Binder design against a fimbrial assembly protein

Target, fimbrial assembly protein: MQRTFMATISPLALALSAMLGATQVSAADPVEIQVQLVASVPTTAFYVVPAETGWIGVPQRMEWTPDPVLGGKLSTLRKAFDVKNSSGAIAARLTDSTGAYLSDGANRMVPLDVYFNNKELNQVTSQEVVSATEAAAGKRVDLSIAAVETGSPIPPGEYTGIVNMTFDAVPPVAL

Starting minibinder: MTEEELRRWFEENEEYFERREDEDGAWYYFGPDNALFIDPNGPRIKIRLAIYPSYPDSDDESDEEIARRFRRRLRRRR

Folding the sequences together gives this model.
Amino acid sequence: MQRTFMATISPLALALSAMLGATQVSAADPVEIQVQLVASVPTTAFYVVPAETGWIGVPQRMEWTPDPVLGGKLSTLRKAFDVKNSSGAIAARLTDSTGAYLSDGANRMVPLDVYFNNKELNQVTSQEVVSATEAAAGKRVDLSIAAVETGSPIPPGEYTGIVNMTFDAVPPVAL
Amino acid sequence: MTEEELRRWFEENEEYFERREDEDGAWYYFGPDNALFIDPNGPRIKIRLAIYPSYPDSDDESDEEIARRFRRRLRRRR
């Protein structure tokens, strides 16, 4: 049986189903069920959203500064998120198979460590970042993005990148 | 944290995002750079964050001016 998150987020269900509802035929439509996710009671919720208004609409920067020990370092980007899953844990991973990194647009690439709720994300496997108990109650957690520490200085440069993350609601374990 | 709290979050942040719907799901774009995706067919959320440089002698440039200068570089990589 498929778990659907859509029943607990009305705007998402409405955004997909209003026109699709007219197509209750399964034979001619390429559109799968979207559904009808409306659960009356109990409702389920699954979300991962910024905890504070507005920062996600502003460009995010990691600052390069000289460092007396490392010769150069990039600042850590840290942002709070509110997370919930009323029906199980939350797992996360890096979406891109190449991982997370910054580039200066030429030869230099700086790998990034990405932590969510103090758990390091990777591009290979999803891992539980919020337990089912904490996710059911809802929790405020930190996203932390930092340059991987290699022991070598990060030269001055104009480092840019995209961090893509995927979060999954983990199906409940049979109790 | 409830469905009402989530709806309130979207209402309080409505001025910061543009919602677009396609056959894959709903995308919430926060400017040209960042996005949140909600998959209606599976319990999945994706978050995209663009990161731009900052350095000591960029005091005269706003966050948006710096992002605009480097945004094309990010597009070429993806």
């Amino acid at each position: 049986m498929q778990r659907t998150f859509m029943a607990t987020i009305s705007p998402l269900a409405l955004a997909l189903s209003a026109m699709l509802g007219a197509t209750q035929v399964s034979a001619a439509d390429p559109v799968e069920i979207q559904v009808q996710l409306v659960a009356s009671v109990p409702t389920t919720a699954f979300y991962v959203v910024p905890a504070e208004t507005g920062w996600i609409g502003v460009p995010q920067r990691m600052e390069w500064t000289p460092d007396p020990v490392l010769g150069g370092k990039l600042s850590t980007l840290r942002k709070a998120f509110d997370v919930k899953n009323s029906s199980g844990a939350i797992a996360a991973r890096l979406t891109d198979s190449t991982g997370a990194y910054l580039s200066d647009g030429a030869n230099r690439m700086v790998p990034l460590d990405v932590y969510f709720n103090n758990k390091e994300l990777n591009q290979v496997t999803s891992q539980e970042v919020v337990s089912a108990t904490e996710a059911a109650a809802g929790k405020r957690v930190d996203l932390s993005i930092a340059a991987v520490e290699t022991g070598s200085p990060i030269p001055p440069g104009e480092y840019t990148g995209i961090v893509n993350m995927t979060f999954d609601a983990v199906p409940p374990v049979a109790l | 944290m409830t469905e009402e709290e989530l709806r309130r979050w979207f209402e309080e942040n409505e001025e910061y995002f543009e919602r677009r719907e396609d056959e894959d799901g709903a995308w919430y774009y926060f400017g040209p750079d960042n996005a949140l995706f909600i998959d209606p067919n599976g319990p999945r959320i994706k978050i995209r964050l663009a990161i731009y440089p900052s350095y000591p002698d960029s005091d005269d440039e706003s966050d948006e001016e710096i992002a605009r200068r480097f945004r094309r570089r990010l597009r070429r990589r993806r």

All structures and outcomes described here were computed predictions, not measurements.

Trial 1. Phe30Arg with Leu49Gly appeared to compromise predicted binding severely, leaving the starting design as the incumbent. Binder Phe30 had rested on target Ile56. Leu49, in binder strand 4, had lain against target Trp55, Ile56 and Met165, with a backbone hydrogen bond to Val163. The variant could not be placed reliably. Losing hydrophobic cover and putting flexible glycine into a paired strand may both have contributed.

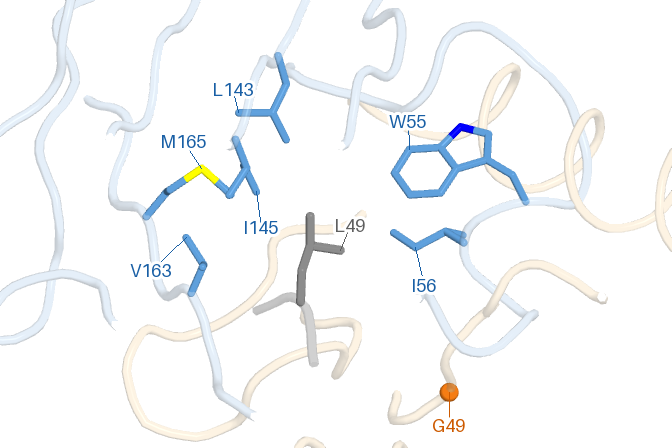
Leu49Gly overlaid on the earlier pose, with the old side chain gray, the new residue orange and target residues, including Trp55, Ile56 and Met165, blue. In every panel, a dashed line is a polar contact in that particular model; the text counts only contacts that most of the models share.

Trial 2. With Glu3Leu and Pro53Leu in place, the binder was predicted to bind far more loosely, and neither edit was kept. Binder position 3, in helix 1, lost its contact with target Thr43. In strand 4, Pro53 had lain along target Glu158, Tyr159 and Thr160; leucine retained Tyr159 but otherwise met target Glu63 and Leu74. The pose shifted and binder Ser54 lost its backbone bond to target Trp64, suggesting that proline helped position this end of the strand.

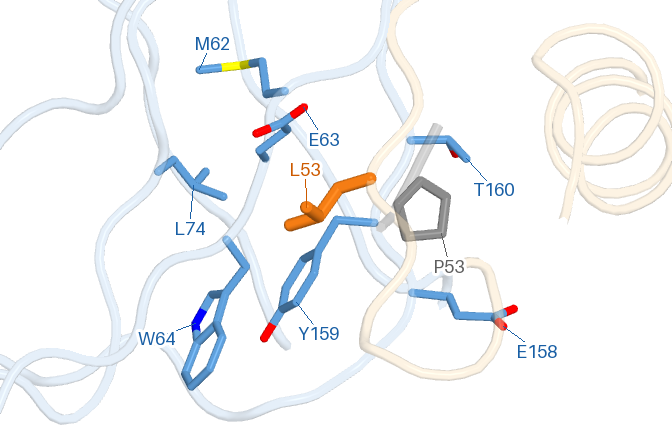
Pro53Leu beside target Glu63, Leu74, Glu158, Tyr159 and Thr160.

Trial 3. Asp22Met with Arg73Leu seemed to hurt modelled binding badly, so the incumbent stood. Binder position 22, in strand 1, made no lasting target contact either way. Arg73, in binder helix 2, had hydrogen-bonded to the backbone of target Asp104 and Glu158, whereas leucine only leaned on Thr160 in a shifted pose. A leucine side chain cannot donate those bonds, which plausibly explained the loss.

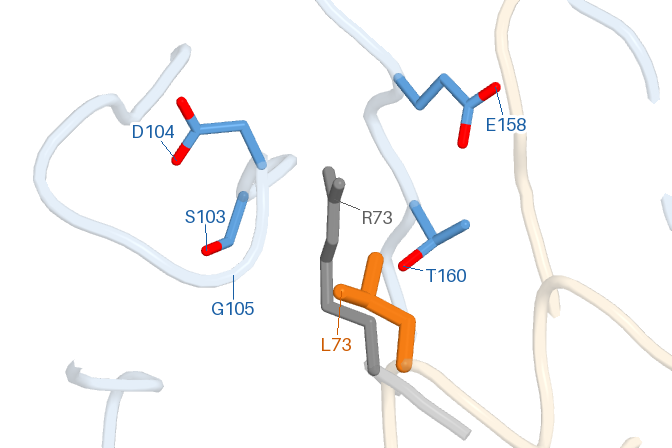
Arg73Leu with target Asp104, Gly105, Glu158 and Thr160.

Trial 4. The Glu15Ile and Arg48Gln variant was predicted to engage the target more strongly than the incumbent did, and replaced it. In a binder loop, Glu15 had lacked a stable partner, while isoleucine reached target Ile56. In strand 4, Gln48 touched target Ile162 and Asn164 just as arginine had. The pose shifted: binder Met1 gained a backbone bond to target Phe46, and helix 1 shed some contacts. The new hydrophobic pairing was a likely benefit, although neither edit was tested alone.

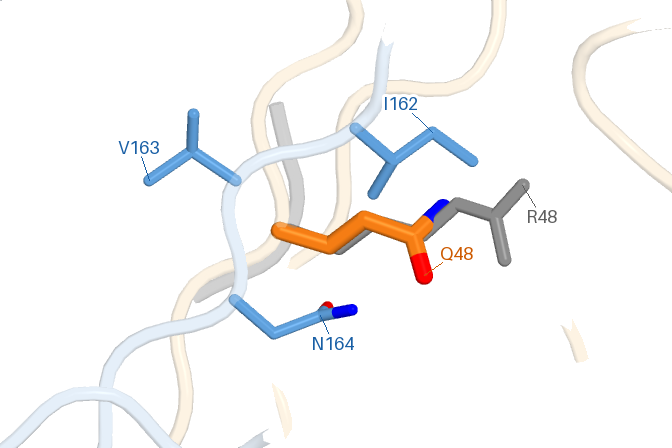
Arg48Gln next to target Ile162, Val163 and Asn164.

Trial 5. In the prediction, Leu49Arg with Arg77Met appeared to compromise binding heavily, and both were dropped. Binder Leu49 had sat against target Trp55 and Met165, and Arg77, in the binder's tail, had hydrogen-bonded to the backbone of target Tyr101. No dependable pose emerged for the variant. A charge among those hydrophobic side chains was probably costly, though replacing Arg77 may also have mattered.

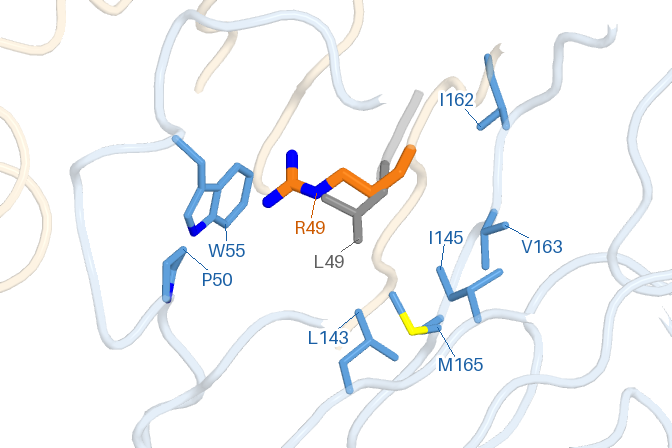
Leu49Arg overlaid on the earlier pose, near target Trp55, Val163 and Met165.

Trial 6. Once Tyr55Phe and Ile66Ala were introduced, the binder was expected to bind more loosely, and the incumbent stayed. Binder Tyr55, in the loop after strand 4, had touched target Trp64, Gly157 and Glu158 and hydrogen-bonded to the Gly157 backbone. Phenylalanine, which lacks the hydroxyl, lay against target Arg61 instead. Binder position 66, in helix 2, only grazed Arg61 before and after, so the lost tyrosine contacts offered the likelier explanation.

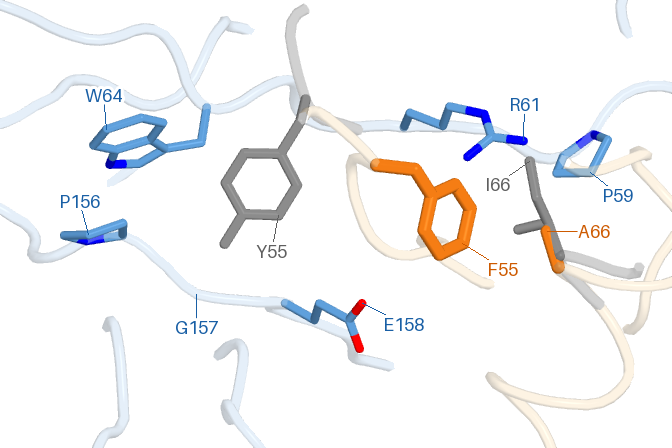
Tyr55Phe and Ile66Ala with target Arg61, Trp64, Gly157 and Glu158.

Trial 7. Met1Phe with Glu61Trp seemed to hurt predicted binding greatly and was not retained. At the binder's N terminus, phenylalanine still met target Tyr47 but lacked methionine's contact with Val49 and its backbone bond to Phe46. Binder loop position 61 merely brushed target Arg61 with either side chain, although tryptophan removed a potentially attractive negative charge. These modest changes did not fully explain so large a drop.

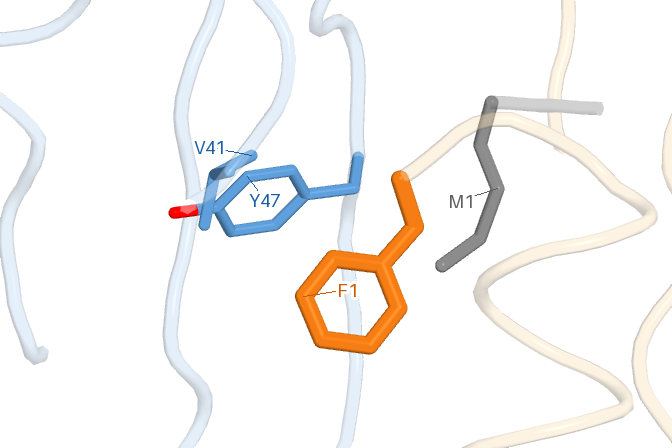
Met1Phe near target Val41 and Tyr47, with the old binder overlaid on the new pose.

Trial 8. The Asp59Lys and Arg73Ser variant was computed to engage the target far less strongly than the incumbent did, and was discarded. Binder loop residue Asp59 had held no consistent contact, while Arg73 had touched target Gly105 and bonded to the Glu158 backbone. The variant's placement was too uncertain to assign contacts. As in trial 3, losing arginine's long hydrogen-bonding reach was a plausible cause, though the charge reversal could have contributed.

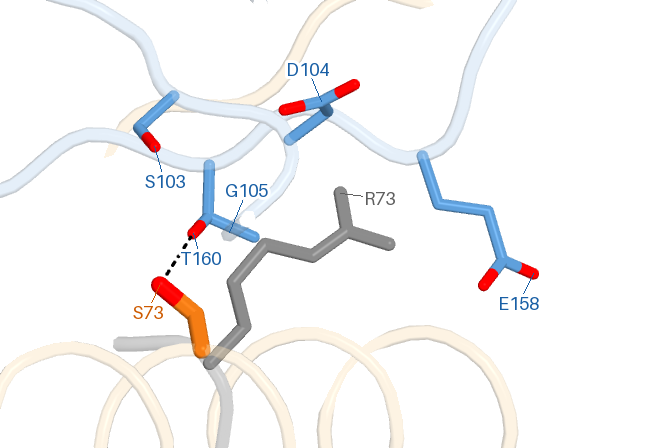
Arg73Ser with target Asp104, Gly105 and Glu158.

Trial 9. Ala50Leu with Ile66Tyr appeared to compromise modelled binding sharply, leaving the incumbent unchanged. Both binder positions had made only glancing contact. Now Leu50, in strand 4, rested on target Ile162, and Tyr66, in helix 2, on target Arg61. However, binder Arg73 lost target Gly105 and binder Leu74 lost target Thr160. The added bulk may have disturbed the seating of helix 2.

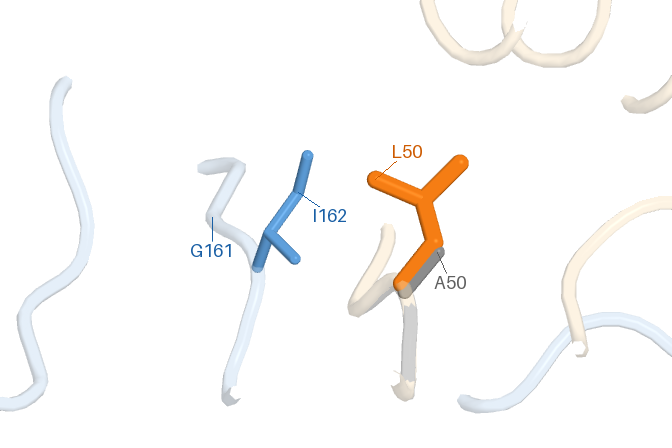
Ala50Leu beside target Gly161 and Ile162.

Trial 10. With Arg44Tyr and Leu74Tyr in place, the binder was predicted to bind much more loosely, and neither was carried forward. In strand 4, Tyr44 still touched target Thr166 and Asp168 but could not form arginine's salt bridge to Asp168. In helix 2, Tyr74 gave up leucine's contact with target Gly161 and added hydrogen bonds to Thr160. The pose shifted, separating binder Pro32 from target Gly57 and Val58. The missing charge pair was a reasonable suspect.

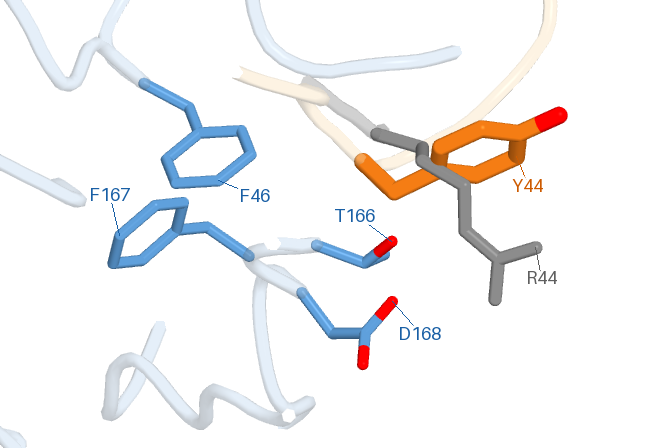
Arg44Tyr near target Thr166 and Asp168, with the old binder overlaid on the new pose.

Trial 11. Ile51Phe with Pro53Leu, both in strand 4, seemed to hurt computed binding severely, so the incumbent remained. Binder Ile51 had nestled among target Met62, Leu102 and Ile145; the larger phenylalanine met Gln60, Leu77, Ile145 and Val163, keeping the backbone bond to Gly161. Binder Leu53 again left target Glu158 and Thr160, and the pose moved. Because Pro53Leu had also accompanied the loss in trial 2, phenylalanine's share was unclear.

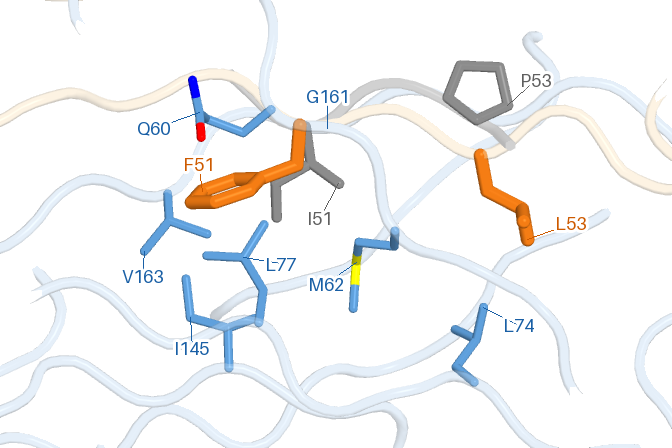
Ile51Phe and Pro53Leu among target Met62, Leu74, Leu77 and Ile145, with the old binder overlaid on the new pose.

Trial 12. The Tyr16Pro and Ser54Lys variant was modelled as engaging the target more strongly than the incumbent did, and took its place. Binder loop position 16 had no persistent contact before or after. At the end of strand 4, Lys54 kept serine's contacts with target Arg61 and Glu63, while its backbone bond moved from Trp64 to Met62. Binder Ser58 also gained a hydrogen bond to target Arg61. Lysine may have complemented the acidic Glu63, and proline may have stiffened its loop, but their effects were not separated.

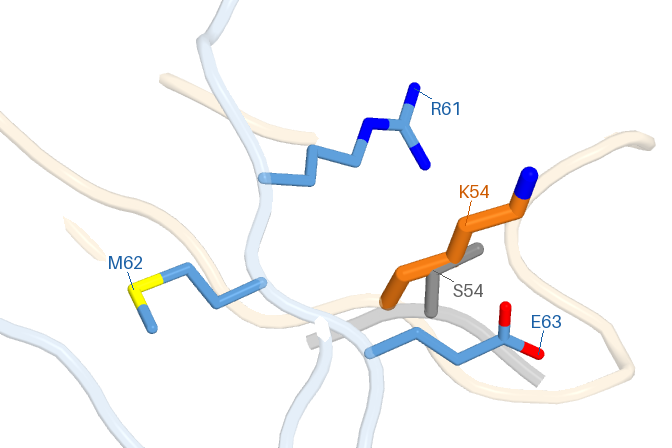
Ser54Lys alongside target Arg61, Met62 and Glu63.

Trial 13. Leu36Ile with Pro43Lys appeared to boost predicted binding, and this variant became the incumbent. In binder strand 3, Leu36 had skimmed target Val48 and Val49, and isoleucine skimmed Pro50. Just before strand 4, Lys43 preserved the backbone bond to target Ala169 but lost proline's packing against it. The contacts did not explain the gain.

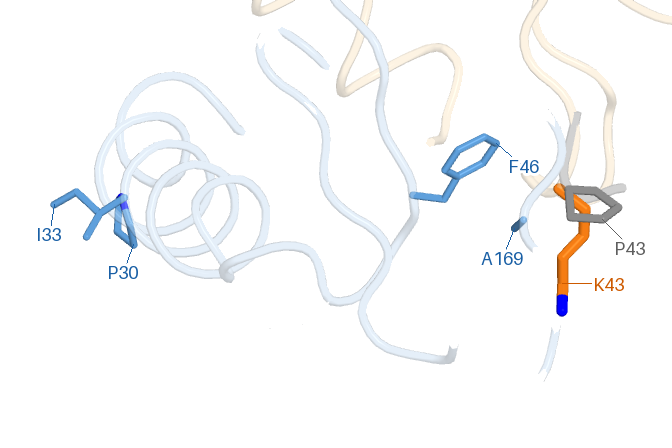
Pro43Lys with target Pro30, Ile33, Phe46 and Ala169.

Trial 14. Once Ile51Val and Leu74Tyr were introduced, the binder was predicted to bind about as before, and the incumbent was retained. Binder Val51 kept the backbone bond to target Gly161 but lost isoleucine's contacts with Met62, Leu77, Leu102 and Ile145. Binder Tyr74 again added hydrogen bonds to target Thr160. Either both edits were tolerated, or those bonds offset the lost packing. This also pointed toward Arg44Tyr as the main liability in trial 10.

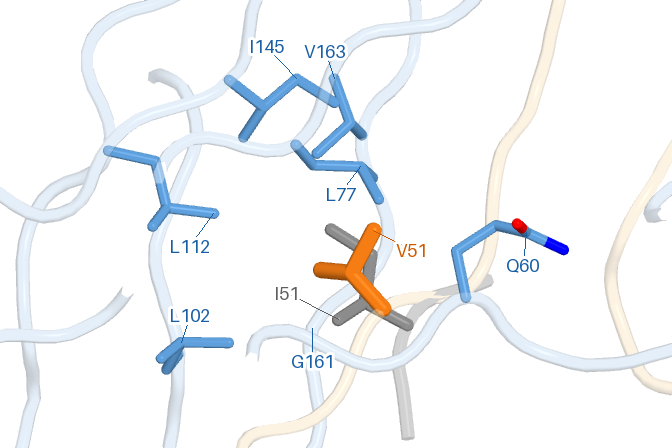
Ile51Val among target Leu77, Leu102, Ile145 and Gly161.

Trial 15. Leu49Tyr with Tyr52Arg, both in strand 4, seemed to hurt predicted binding, and neither was kept. Binder Tyr49 retained target Trp55 and the backbone bond to Val163, and also reached Gln60, Phe81 and Leu143. Binder Arg52 stayed on target Pro59 but lost the backbone bond to Met62, and binder Ile51 parted from target Leu77. Crowding by tyrosine, or a positive charge near target Arg61, may have outweighed the added contacts.

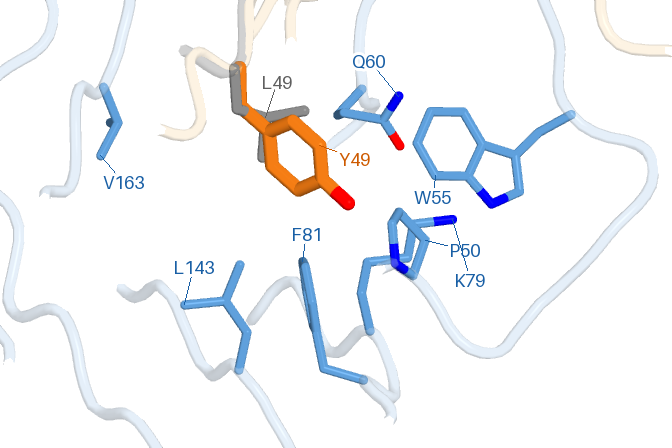
Leu49Tyr with target Trp55, Gln60, Phe81 and Leu143.

The best design overall came from trial 13. It carried Glu15Ile, Tyr16Pro, Leu36Ile, Pro43Lys, Arg48Gln and Ser54Lys, had a confidently modelled interface, and was predicted to bind far better than the start.

Final sequence: MTEEELRRWFEENEIPFERREDEDGAWYYFGPDNAIFIDPNGKRIKIQLAIYPKYPDSDDESDEEIARRFRRRLRRRR

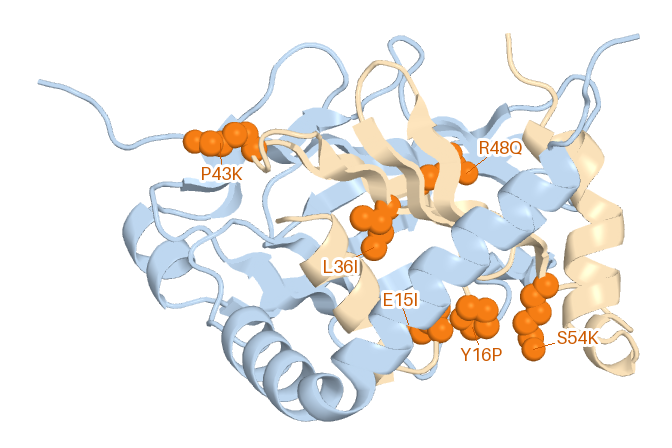
The whole final complex, with the target pale blue, the binder pale orange and side chains that differ from the start as orange spheres.

The predictions favored a binder whose strand 4 paired with the target backbone from Gly161 to Phe167, and with Gln60 and Met62, while setting aliphatic side chains (Ile45, Ile47, Leu49 and Ile51) against hydrophobic target residues. Around that core they favored binder Arg44 for its salt bridge to target Asp168, Pro53 near the strand's end, Tyr55 just beyond it, and Arg73 bonding to the backbone of target Asp104 and Glu158. Gains accompanied a hydrophobic binder Ile15 beside target Ile56 and a basic binder Lys54 beside target Glu63. Binder Val51 and Tyr74 were tolerated together.

The predictions disfavored variants with glycine, arginine or, less severely, tyrosine at binder position 49, leucine at 53, or a replacement for Arg44 or Arg73. Extra bulk at binder positions 50 and 66, or 1 and 61, also fared poorly. Since the edits came in pairs, each preference for a single position remained an inference.